The binder covers a surface of glycine cleavage system H protein from Hyalella azteca where strands, loops and a helix meet, mixing small hydrophobic side chains with exposed glutamates. The binder is an antibody Fv, and its VH and VL chains are each numbered sequentially, as is the target. All structures and binding effects described here come from computation, not measurement.

Target: GRKFSDKHEWVEVSGSSGKIGITNYAQDALGDIVYAQLPELDSEFSQGDECGALESVKAASELYCPVSGRVTEVNSAAEDQPSLINKSCYDEGWLFKVELTKPEELDGLMDETAYKNFVRSLTDS

Starting binder: VH: EVHLVESGGALVKPGGSLKLSCAASGFTFSKRLSSWVRQTPDKRLEWVATIDPSGDGTYYPDSVKGQFTISRDNAKNTLYLQMSSLKSEDTAMYYCSILIRLALLYWGQGTSVTVSS VL: DVLMTQTPLSLPVSLGDQASISCKSSQSLQNYLGTNLLEWYLQKPGQSPKLLVYKASKLESGVPDRFSGSGSGTDFTLKISRVEAEDLGTYYCFQSLYLPPAFGGGTKLEIK

In silico complex, binder last:
């Protein structure tokens, strides 16, 4: 299952690799994304570091790396056609992959149930 | 080094038309949101148009909707503003600007449009 | 539309003074992450505007650290700790969260 941050990003782990994207809440809040600044290959981040940005006409947001790691892959399809992130934020619209350097950090992220409750608390206000 | 150079400003009579250009270099113009911003003689700044990277999405305030048309030619790295039915209220310095994180990071030096009899 | 109100309209200072400029918005400028999409620009005489501060408090590259931005939601402040001659000009706040994006009316920083 995916792990989630309070910055509305998800991590899907396979072995020592983490695939990272944004949630449906985030893509909906941004509206139609027209530009994605994804991190460069081999960049290293600590959990919570600003690692990129997504922009629409209506909004902009930072990307905050949800786990510590080194970037191993960047989704060129999402860079070339950022609307893919809106259309398929949990699947084809992933953003980048990291080699995890501190996998214990996953324990501090929300599971799907906790994230759904977190989002509900924001929208009920 | 980023450069934005506006051109095409002129003195025109009310009811006239004018097309402004902005030549861009030093960054990937085709991937960025771009805007025109004008500064009226009283020094107020007013956003007048934004265009998305593809050129398909265009946005205007009500004050110029139907009067101005923003467009772009990504092959030429050029932004345009077609202005019609010009009024004295359209007298301003017109700047092109490039948005990074929705901030107007890169600005040209402006081109002056004067609408007067 | 979001209304942006800047005060004061004119701010006479002596060199070396602290200066403080206020910008208030009619709606919160926080995005869904809580980031304040509020910028400050300086236009020096005869020049185009230049970005000083983005995200309410982050200095653009090359901007001296005597500038600081603060505030959240609807109330924002730009401070200059010790005004230098190169700081003179007109300051504008700008919101970029909502269409139409909008500038404040400007604050002219000038010598007494």
């Amino acid at each position: 299952g995916r792990k989630f941050s309070d910055k509305h990003e998800w991590v899907e782990v396979s072995g020592s690799s983490g695939k990272i994207g944004i949630t449906n809440y985030a893509q909906d809040a941004l509206g139609d994304i027209v530009y994605a600044q994804l991190p460069e290959l081999d960049s290293e981040f600590s959990q919570g570091d600003e690692c990129g940005a997504l922009e629409s006409v209506k909004a902009a947001s930072e990307l905050y790396c949800p786990v510590s790691g080194r970037v191993t892959e960047v989704n060129s399809a999402a860079e070339d056609q950022p609307s893919l992130i809106n259309k398929s934020c949990y699947d084809e619209g992933w953003l980048f992959k990291v080699e995890l350097t501190k996998p214990e950090e996953l324990d501090g992220l929300m599971d799907e149930t906790a994230y759904k409750n977190f989002v509900r608390s924001l929208t009920d206000s | 080094e980023v450069h934005l150079v506006e051109s095409g400003g002129a003195l025109v009579k009310p009811g006239g038309s004018l097309k402004l250009s902005c030549a861009a270099s030093g960054f990937t113009f085709s991937k960025r949101l771009s805007s025109w911003v004008r500064q009226t003689p009283d020094k107020r700044l007013e956003w007048v148009a934004t265009i998305d990277p593809s050129g398909d999405g265009t946005y205007y305030p009500d004050s110029v909707k139907g009067q101005f048309t923003i467009s772009r030619d990504n092959a030429k790295n050029t932004l345009y503003l077609q202005m019609s039915s010009l009024k004295s209220e359209d007298t301003a310095m017109y700047y092109c600007s490039i948005l990074i994180r929705l901030a107007l990071l890169y600005w040209g030096q402006g081109t002056s449009v004067t609408v007067s009899s | 539309d979001v209304l942006m109100t800047q005060t004061p309209l004119s701010l006479p200072v002596s060199l070396g003074d602290q200066a403080s400029i206020s910008c208030k918005s009619s709606q919160s400028l926080q995005n869904y992450l809580g980031t304040n999409l509020l910028e400050w620009y300086l236009q020096k005489p005869g020049q185009s505007p230049k970005l000083l501060v983005y995200k309410a408090s982050k200095l653009e590259s090359g901007v001296p650290d005597r500038f600081s931005g603060s505030g959240s939601g609807t109330d924002f402040t730009l401070k200059i700790s010790r005004v230098e001659a190169e700081d003179l000009g007109t300051y504008y706040c700008f919101q970029s969260l909502y269409l139409p994006p909008a500038f404040g009316g400007g604050t002219k920083l000038e010598i007494k």

Binder residues are labelled VH or VL; unlabelled residues belong to the target. Each round mutates the reference, the best design so far, which at first is the starting binder.

## Round 1: VH I100V + VL N31Q

With VH I100V + VL N31Q, the binder is predicted to bind less tightly. VH Val100 only grazes Glu55, as isoleucine did, and VL Gln31 keeps the asparagine's hydrogen bond to the Ala60 backbone. Elsewhere, VL Lys55 loses its salt bridge to Glu50, a possible cost that the mutated sites themselves do not explain.

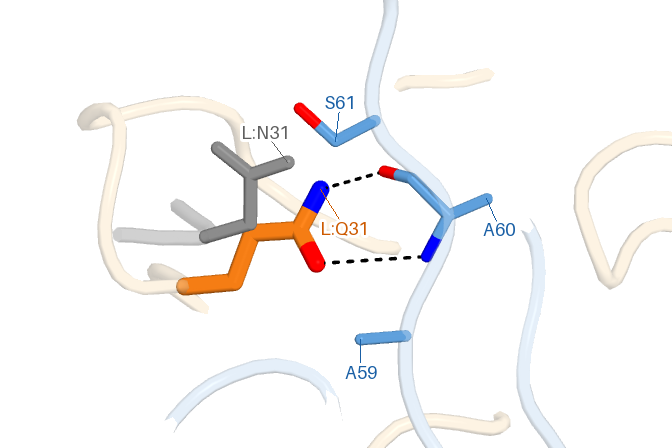
VL N31Q beside Ala59, Ala60 and Ser61, with the old side chain gray, the new one orange and target residues blue. Throughout, dashed lines are the polar contacts of just the one model drawn; the discussion ignores those that don't recur across predictions.

## Round 2: VH K31R + L33P

Computationally, the binder carrying VH K31R + L33P compares very unfavorably with the reference. VH Arg31 exchanges the lysine's packing on Tyr35 for a salt bridge to Glu79 and a hydrogen bond to the Pro39 backbone. VH Pro33 lies against Tyr35 and Gln37, whereas leucine covered Val34 and Val57. The pose shifts and the VH Arg32 salt bridge to Glu55 breaks. Proline restricts the backbone and may reshape CDR-H1 at a cost the new contacts cannot repay.

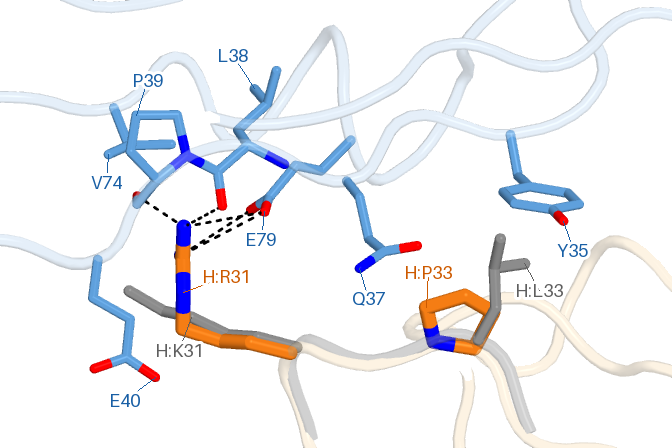
VH K31R + L33P near Tyr35, Gln37, Pro39 and Glu79, with the old binder laid onto the new pose.

## Round 3: VH I100L + VL Y32F + K58N

The predicted consequence of VH I100L + VL Y32F + K58N is a loss of binding. VL Tyr32 sits against His8, Tyr25, Ala26, Ala29, Leu30 and Ser61, and hydrogen-bonds to Ser61. Phenylalanine preserves most of this packing but loses Tyr25 and, lacking a hydroxyl, the hydrogen bond. Neutral VL Asn58 gives up the lysine's salt bridge to Glu50, while VH Leu100 remains marginal. VH Lys31 and Arg32 also loosen their hold on Tyr35, so several losses may contribute.

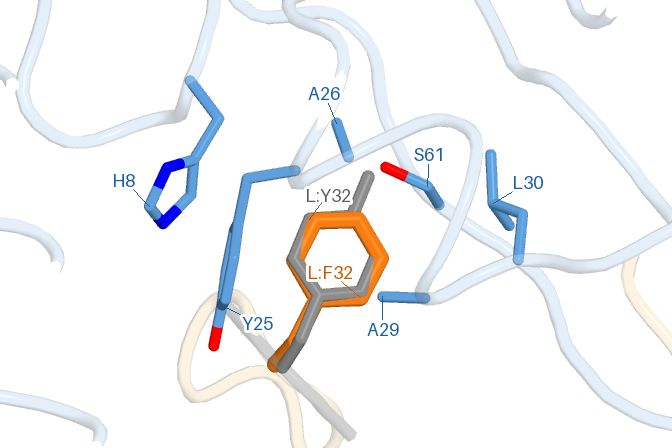
VL Y32F among His8, Tyr25, Ala26, Ala29, Leu30 and Ser61.

## Round 4: VL K55N + K58Y

When modelled, VL K55N + K58Y hurts binding. In the reference, both of these CDR-L2 lysines pair with Glu50, and VL Lys55 also pairs with Glu62. VL Asn55 manages only a hydrogen bond to Glu62, and VL Tyr58 finds no lasting partner. This acidic patch probably prefers positive charge.

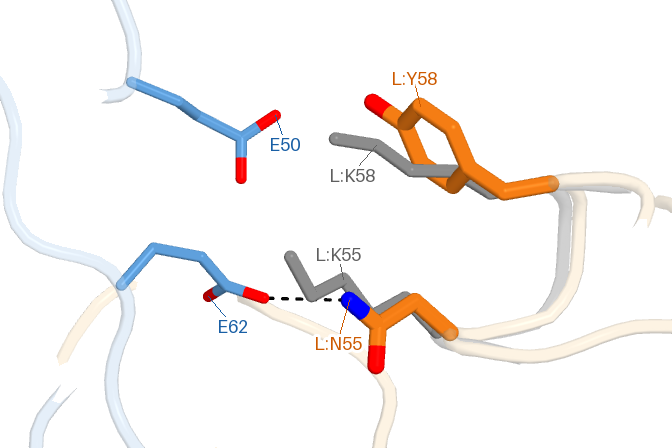
VL K55N + K58Y opposite Glu50 and Glu62.

## Round 5: VL Y32S + T35R

Consider VL Y32S + T35R, which sharply worsens predicted binding. No reliable pose emerges, so the new contacts are unknown. Serine is too small to replace the ring of VL Tyr32. Arginine might seem a natural partner for Glu62, but it is much longer than VL Thr35, which already hydrogen-bonds there.

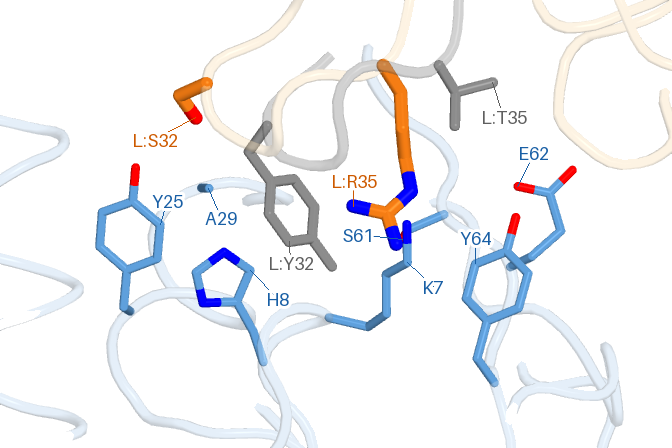
VL Y32S + T35R near His8, Tyr25, Ala29, Ser61 and Glu62.

## Round 6: VH L102V + VL T35K + L99N

Together, VH L102V + VL T35K + L99N push computed binding far downward. The placement of the binder is again uncertain. The mutations shorten VH Leu102, which rested on Ala59 and Ala60, replace the threonine bonded to Glu62, and put a polar group at the edge of Val57 and Lys58. Their effects cannot be separated.

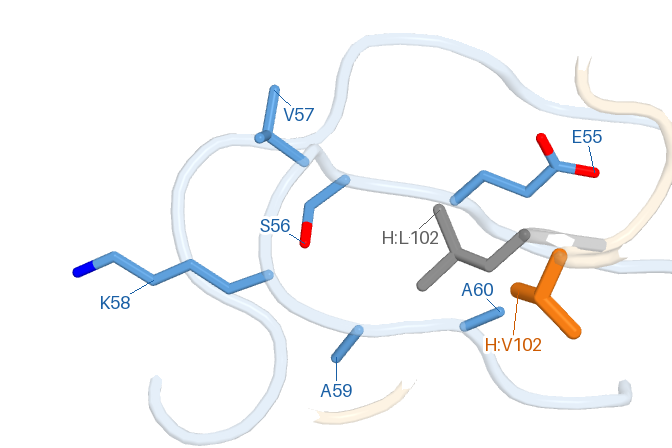
VH L102V beside Glu55, Ala59 and Ala60, with the variant laid onto the earlier design's pose.

## Round 7: VH R101D + VL Y32I + L99T

With VH R101D + VL Y32I + L99T, the binder is expected to bind much less tightly, and it has no dependable pose. VH Arg101 made a backbone hydrogen bond to Glu55, so aspartate could bring like charges together. VL Tyr32 also loses its ring, while VL Leu99 had little contact to lose.

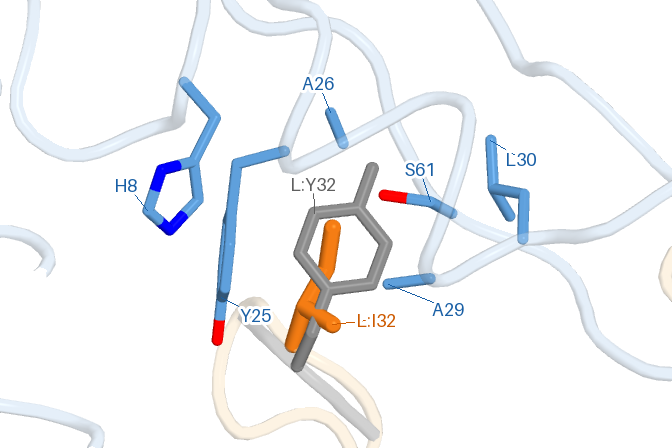
VL Y32I with His8, Tyr25, Ala26, Ala29, Leu30 and Ser61.

## Round 8: VH Y59F + I100L + VL N31D

In the calculation, VH Y59F + I100L + VL N31D compares unfavorably with the reference. VH Phe59 rests on Val57 as tyrosine did, and VH Leu100 still only brushes Glu55. VL Asp31 loses the hydrogen bond to the Ala60 backbone, plausibly because a carboxylate cannot donate one as an amide can. VH Arg101 gains a salt bridge to Glu62, but VH Arg32 loses its hydrogen bond to Tyr35.

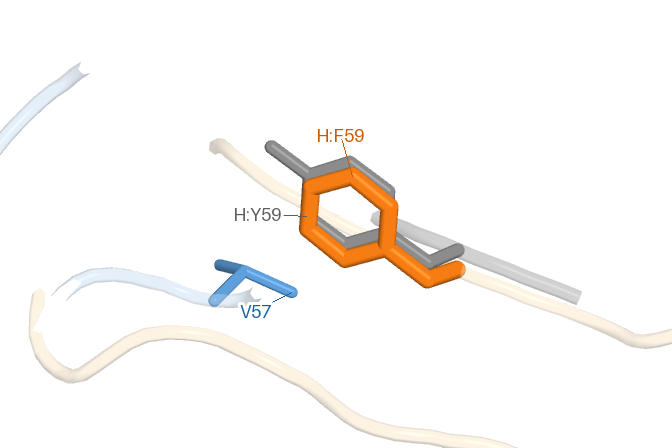
VH Y59F next to Val57.

## Round 9: VH K31Y + R101H + VL Y32M

For VH K31Y + R101H + VL Y32M, the predicted result is a large loss. No trustworthy pose is available to explain it. The mutations remove positive charge from VH residues beside Tyr35 and Glu55, and replace the flat ring of VL Tyr32 with a flexible chain. Either could matter.

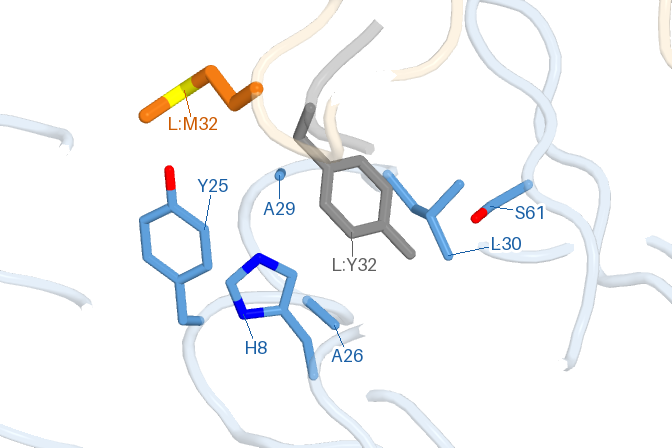
VL Y32M with His8, Tyr25, Ala26, Ala29, Leu30 and Ser61.

## Round 10: VL Y32I

Evaluated alone, VL Y32I badly hurts modelled binding. Isoleucine reaches only Ala26 and Ala29, abandoning His8, Tyr25, Leu30 and Ser61, and VH Leu33 slips off Val57. Hydrophobicity evidently is not enough here; the site seems to need the breadth of a ring. This mutation alone could account for much of the loss in round 7.

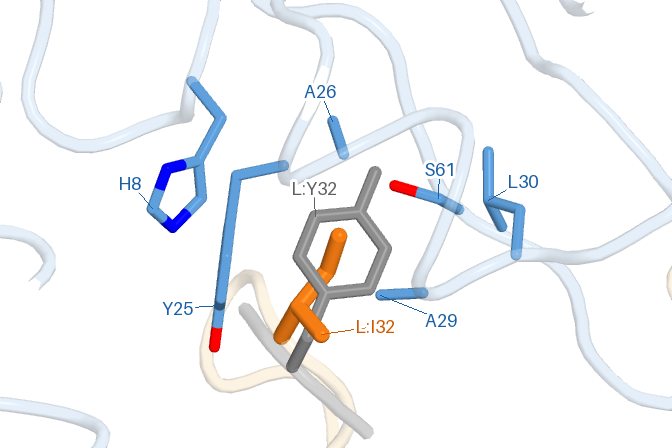
VL Y32I beside Ala26 and Ala29, with His8, Tyr25, Leu30 and Ser61 also drawn.

## Round 11: VH L99R + VL L97Y + L99I

Consider VH L99R + VL L97Y + L99I, which improves predicted binding. All the replaced leucines were at the fringe of the interface. VH Arg99 now lies against Glu55 and forms a salt bridge with it. In CDR-L3, VL Tyr97 covers Ala59 and Ala60, whose small side chains leave room for a ring, and VL Ile99 meets Val57. Around Tyr35, VH Leu33 and Pro53 take over the packing from VH Lys31 and Arg32. The gain may be shared among the mutations, and all are carried into the new reference.

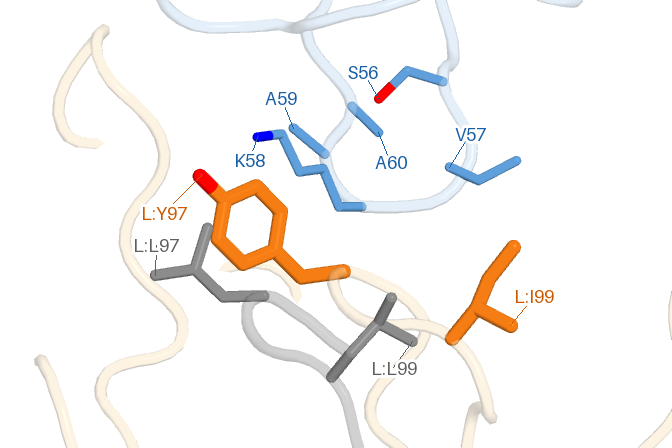
VL L97Y + L99I along the target segment from Ser56 to Ala60.

## Round 12: VH R32S + Y59F + VL N31D

The combination VH R32S + Y59F + VL N31D drives expected binding steeply downward. VH Ser32 loses the arginine's faint contact with Tyr35 and Gln37, while VH Phe59 settles on Val34. VL Asn31 had been hydrogen-bonded to the Ala60 backbone and Glu62; aspartate bonds to Ser61 instead. VL Tyr32 and Thr35 lose their own hydrogen bonds to Ser61 and Glu62. A negative charge near Glu62 may unsettle this CDR-L1 network.

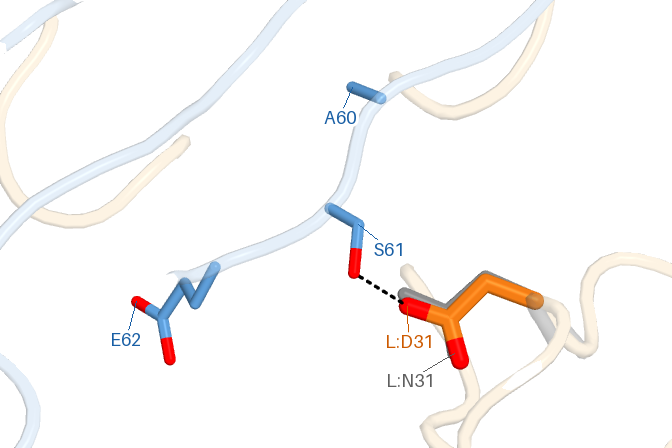
VL N31D beside Ala60, Ser61 and Glu62.

## Round 13: VH D52L + I100L

With VH D52L + I100L, the binder is predicted to bind more tightly. VH Asp52 hardly reached Val34, whereas leucine packs against it, a better chemical match for a nonpolar side chain. VH Leu100 skims Gln37 where isoleucine had no steady partner, and the VH Arg101 backbone gains a hydrogen bond to Gln37. Both mutations join the reference.

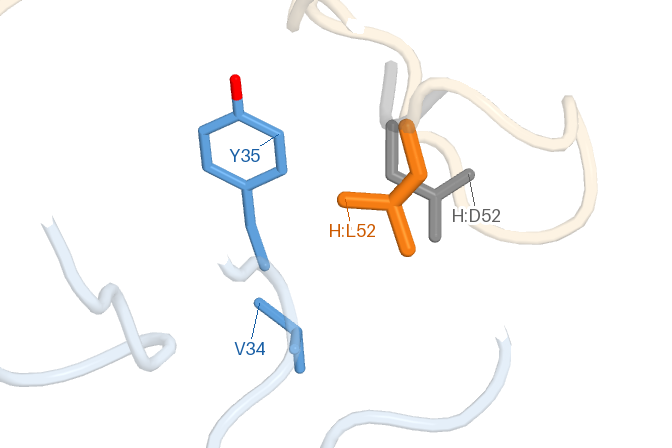
VH D52L next to Val34 and Tyr35.

## Round 14: VH L52D + R99L

Computationally, the binder carrying VH L52D + R99L falls far short of the reference. These reversions remove the packing on Val34 and the salt bridge to Glu55, and VH Leu102 also leaves Ser61 and Glu62. The pair appears important, although the share of each is unresolved.

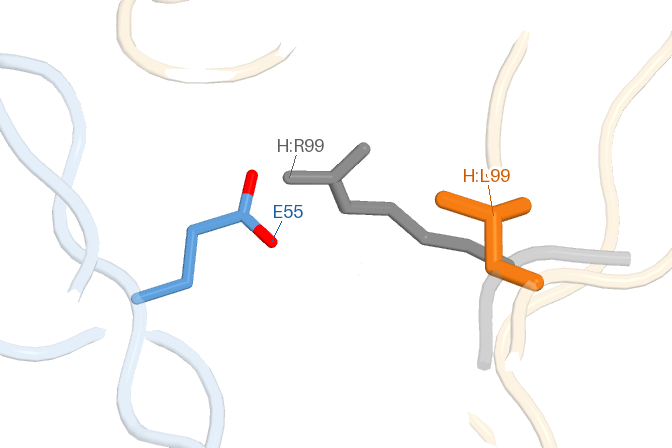
VH R99L opposite Glu55.

## Round 15: VH R101G + VL T35K + Y97L

The computed effect of VH R101G + VL T35K + Y97L is a large loss. VH Gly101 keeps the backbone hydrogen bond to Gln37, though glycine may loosen the loop. VL Lys35 only grazes Glu62 and Tyr64, forming no salt bridge to replace the threonine's hydrogen bond, and VL Asn31 also lets go of Glu62. VL Leu97 covers Ala59 but, unlike tyrosine, misses Ala60. Opposite charges apparently need suitable geometry to pair.

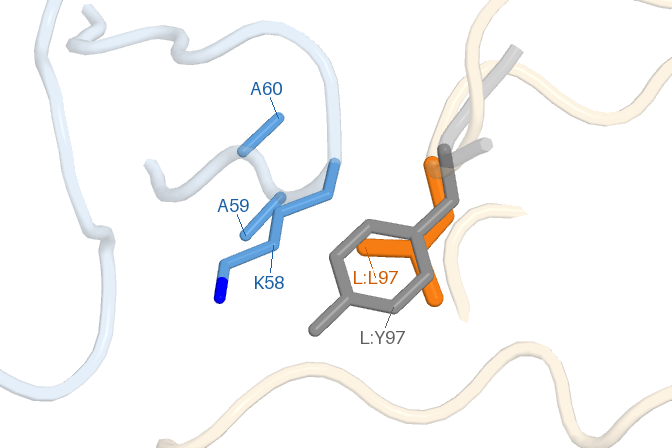
VL Y97L near Lys58, Ala59 and Ala60.

## Round 16: VH L100A

When modelled, VH L100A neither helps nor hurts binding appreciably, so the reference keeps leucine. Both side chains just brush Gln37. The VH Arg101 hydrogen bond to Gln37 and a salt bridge between VH Arg32 and Glu40 disappear at little apparent cost. This suggests that VH Leu52 supplied more of the gain in round 13.

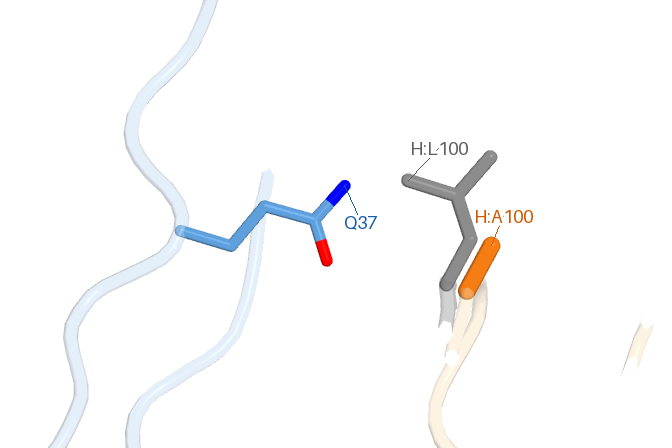
VH L100A beside Gln37.

## Round 17: VL Y98Q

Consider VL Y98Q, which improves predicted binding. Tyrosine scarcely met Lys58, but glutamine lies against it and hydrogen-bonds to its backbone. Its neighbors add backbone-to-backbone hydrogen bonds, VL Tyr97 with Ala60 and VL Ile99 with Val57, although VL Tyr97 gives up packing on Ala60. The slimmer side chain probably lets CDR-L3 settle along this target segment. The mutation is kept.

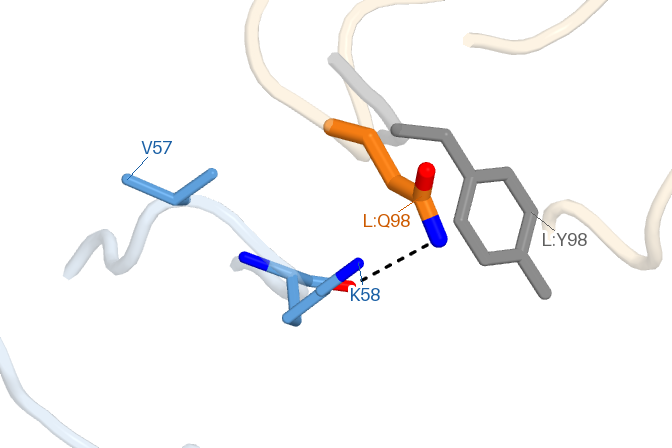
VL Y98Q beside Val57 and Lys58.

## What the target favors

The best design combines VH D52L + L99R + I100L with VL L97Y + Y98Q + L99I. It is predicted to bind far better than the starting binder, with a confidently modelled interface.

Final binder: VH: EVHLVESGGALVKPGGSLKLSCAASGFTFSKRLSSWVRQTPDKRLEWVATILPSGDGTYYPDSVKGQFTISRDNAKNTLYLQMSSLKSEDTAMYYCSIRLRLALLYWGQGTSVTVSS VL: DVLMTQTPLSLPVSLGDQASISCKSSQSLQNYLGTNLLEWYLQKPGQSPKLLVYKASKLESGVPDRFSGSGSGTDFTLKISRVEAEDLGTYYCFQSYQIPPAFGGGTKLEIK

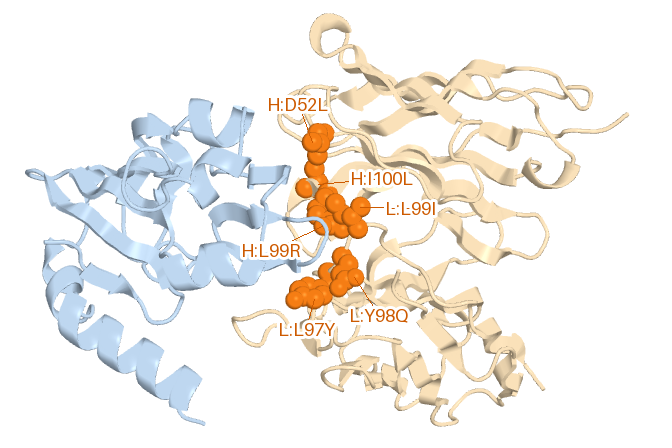
The final complex, with the target pale blue, the binder pale orange and side chains that differ from the start as orange spheres.

The predictions favor tyrosine at VL 32, spread across His8, Ala26, Ala29, Leu30 and Ser61, and glutamine at VL 98 against Lys58. Single mutations support both choices.

Evidence from combined mutations favors an aromatic ring at VL 97 over Ala59, and aliphatic side chains at VL 99 on Val57 and VH 52 on Val34. It also favors positive charge at VH 99 for Glu55 and in CDR-L2 for Glu50, with the short, neutral VL Asn31 and Thr35 hydrogen-bonding around Ala60 and Glu62. VH Leu33 and Leu102 supply further packing, while VH 100 tolerates alanine.

Above all, the predictions argue against losing the ring at VL 32. With less certainty, they discourage aspartate at VL 31, long basic side chains at VL 35, proline at VH 33 and replacement of VH Arg101.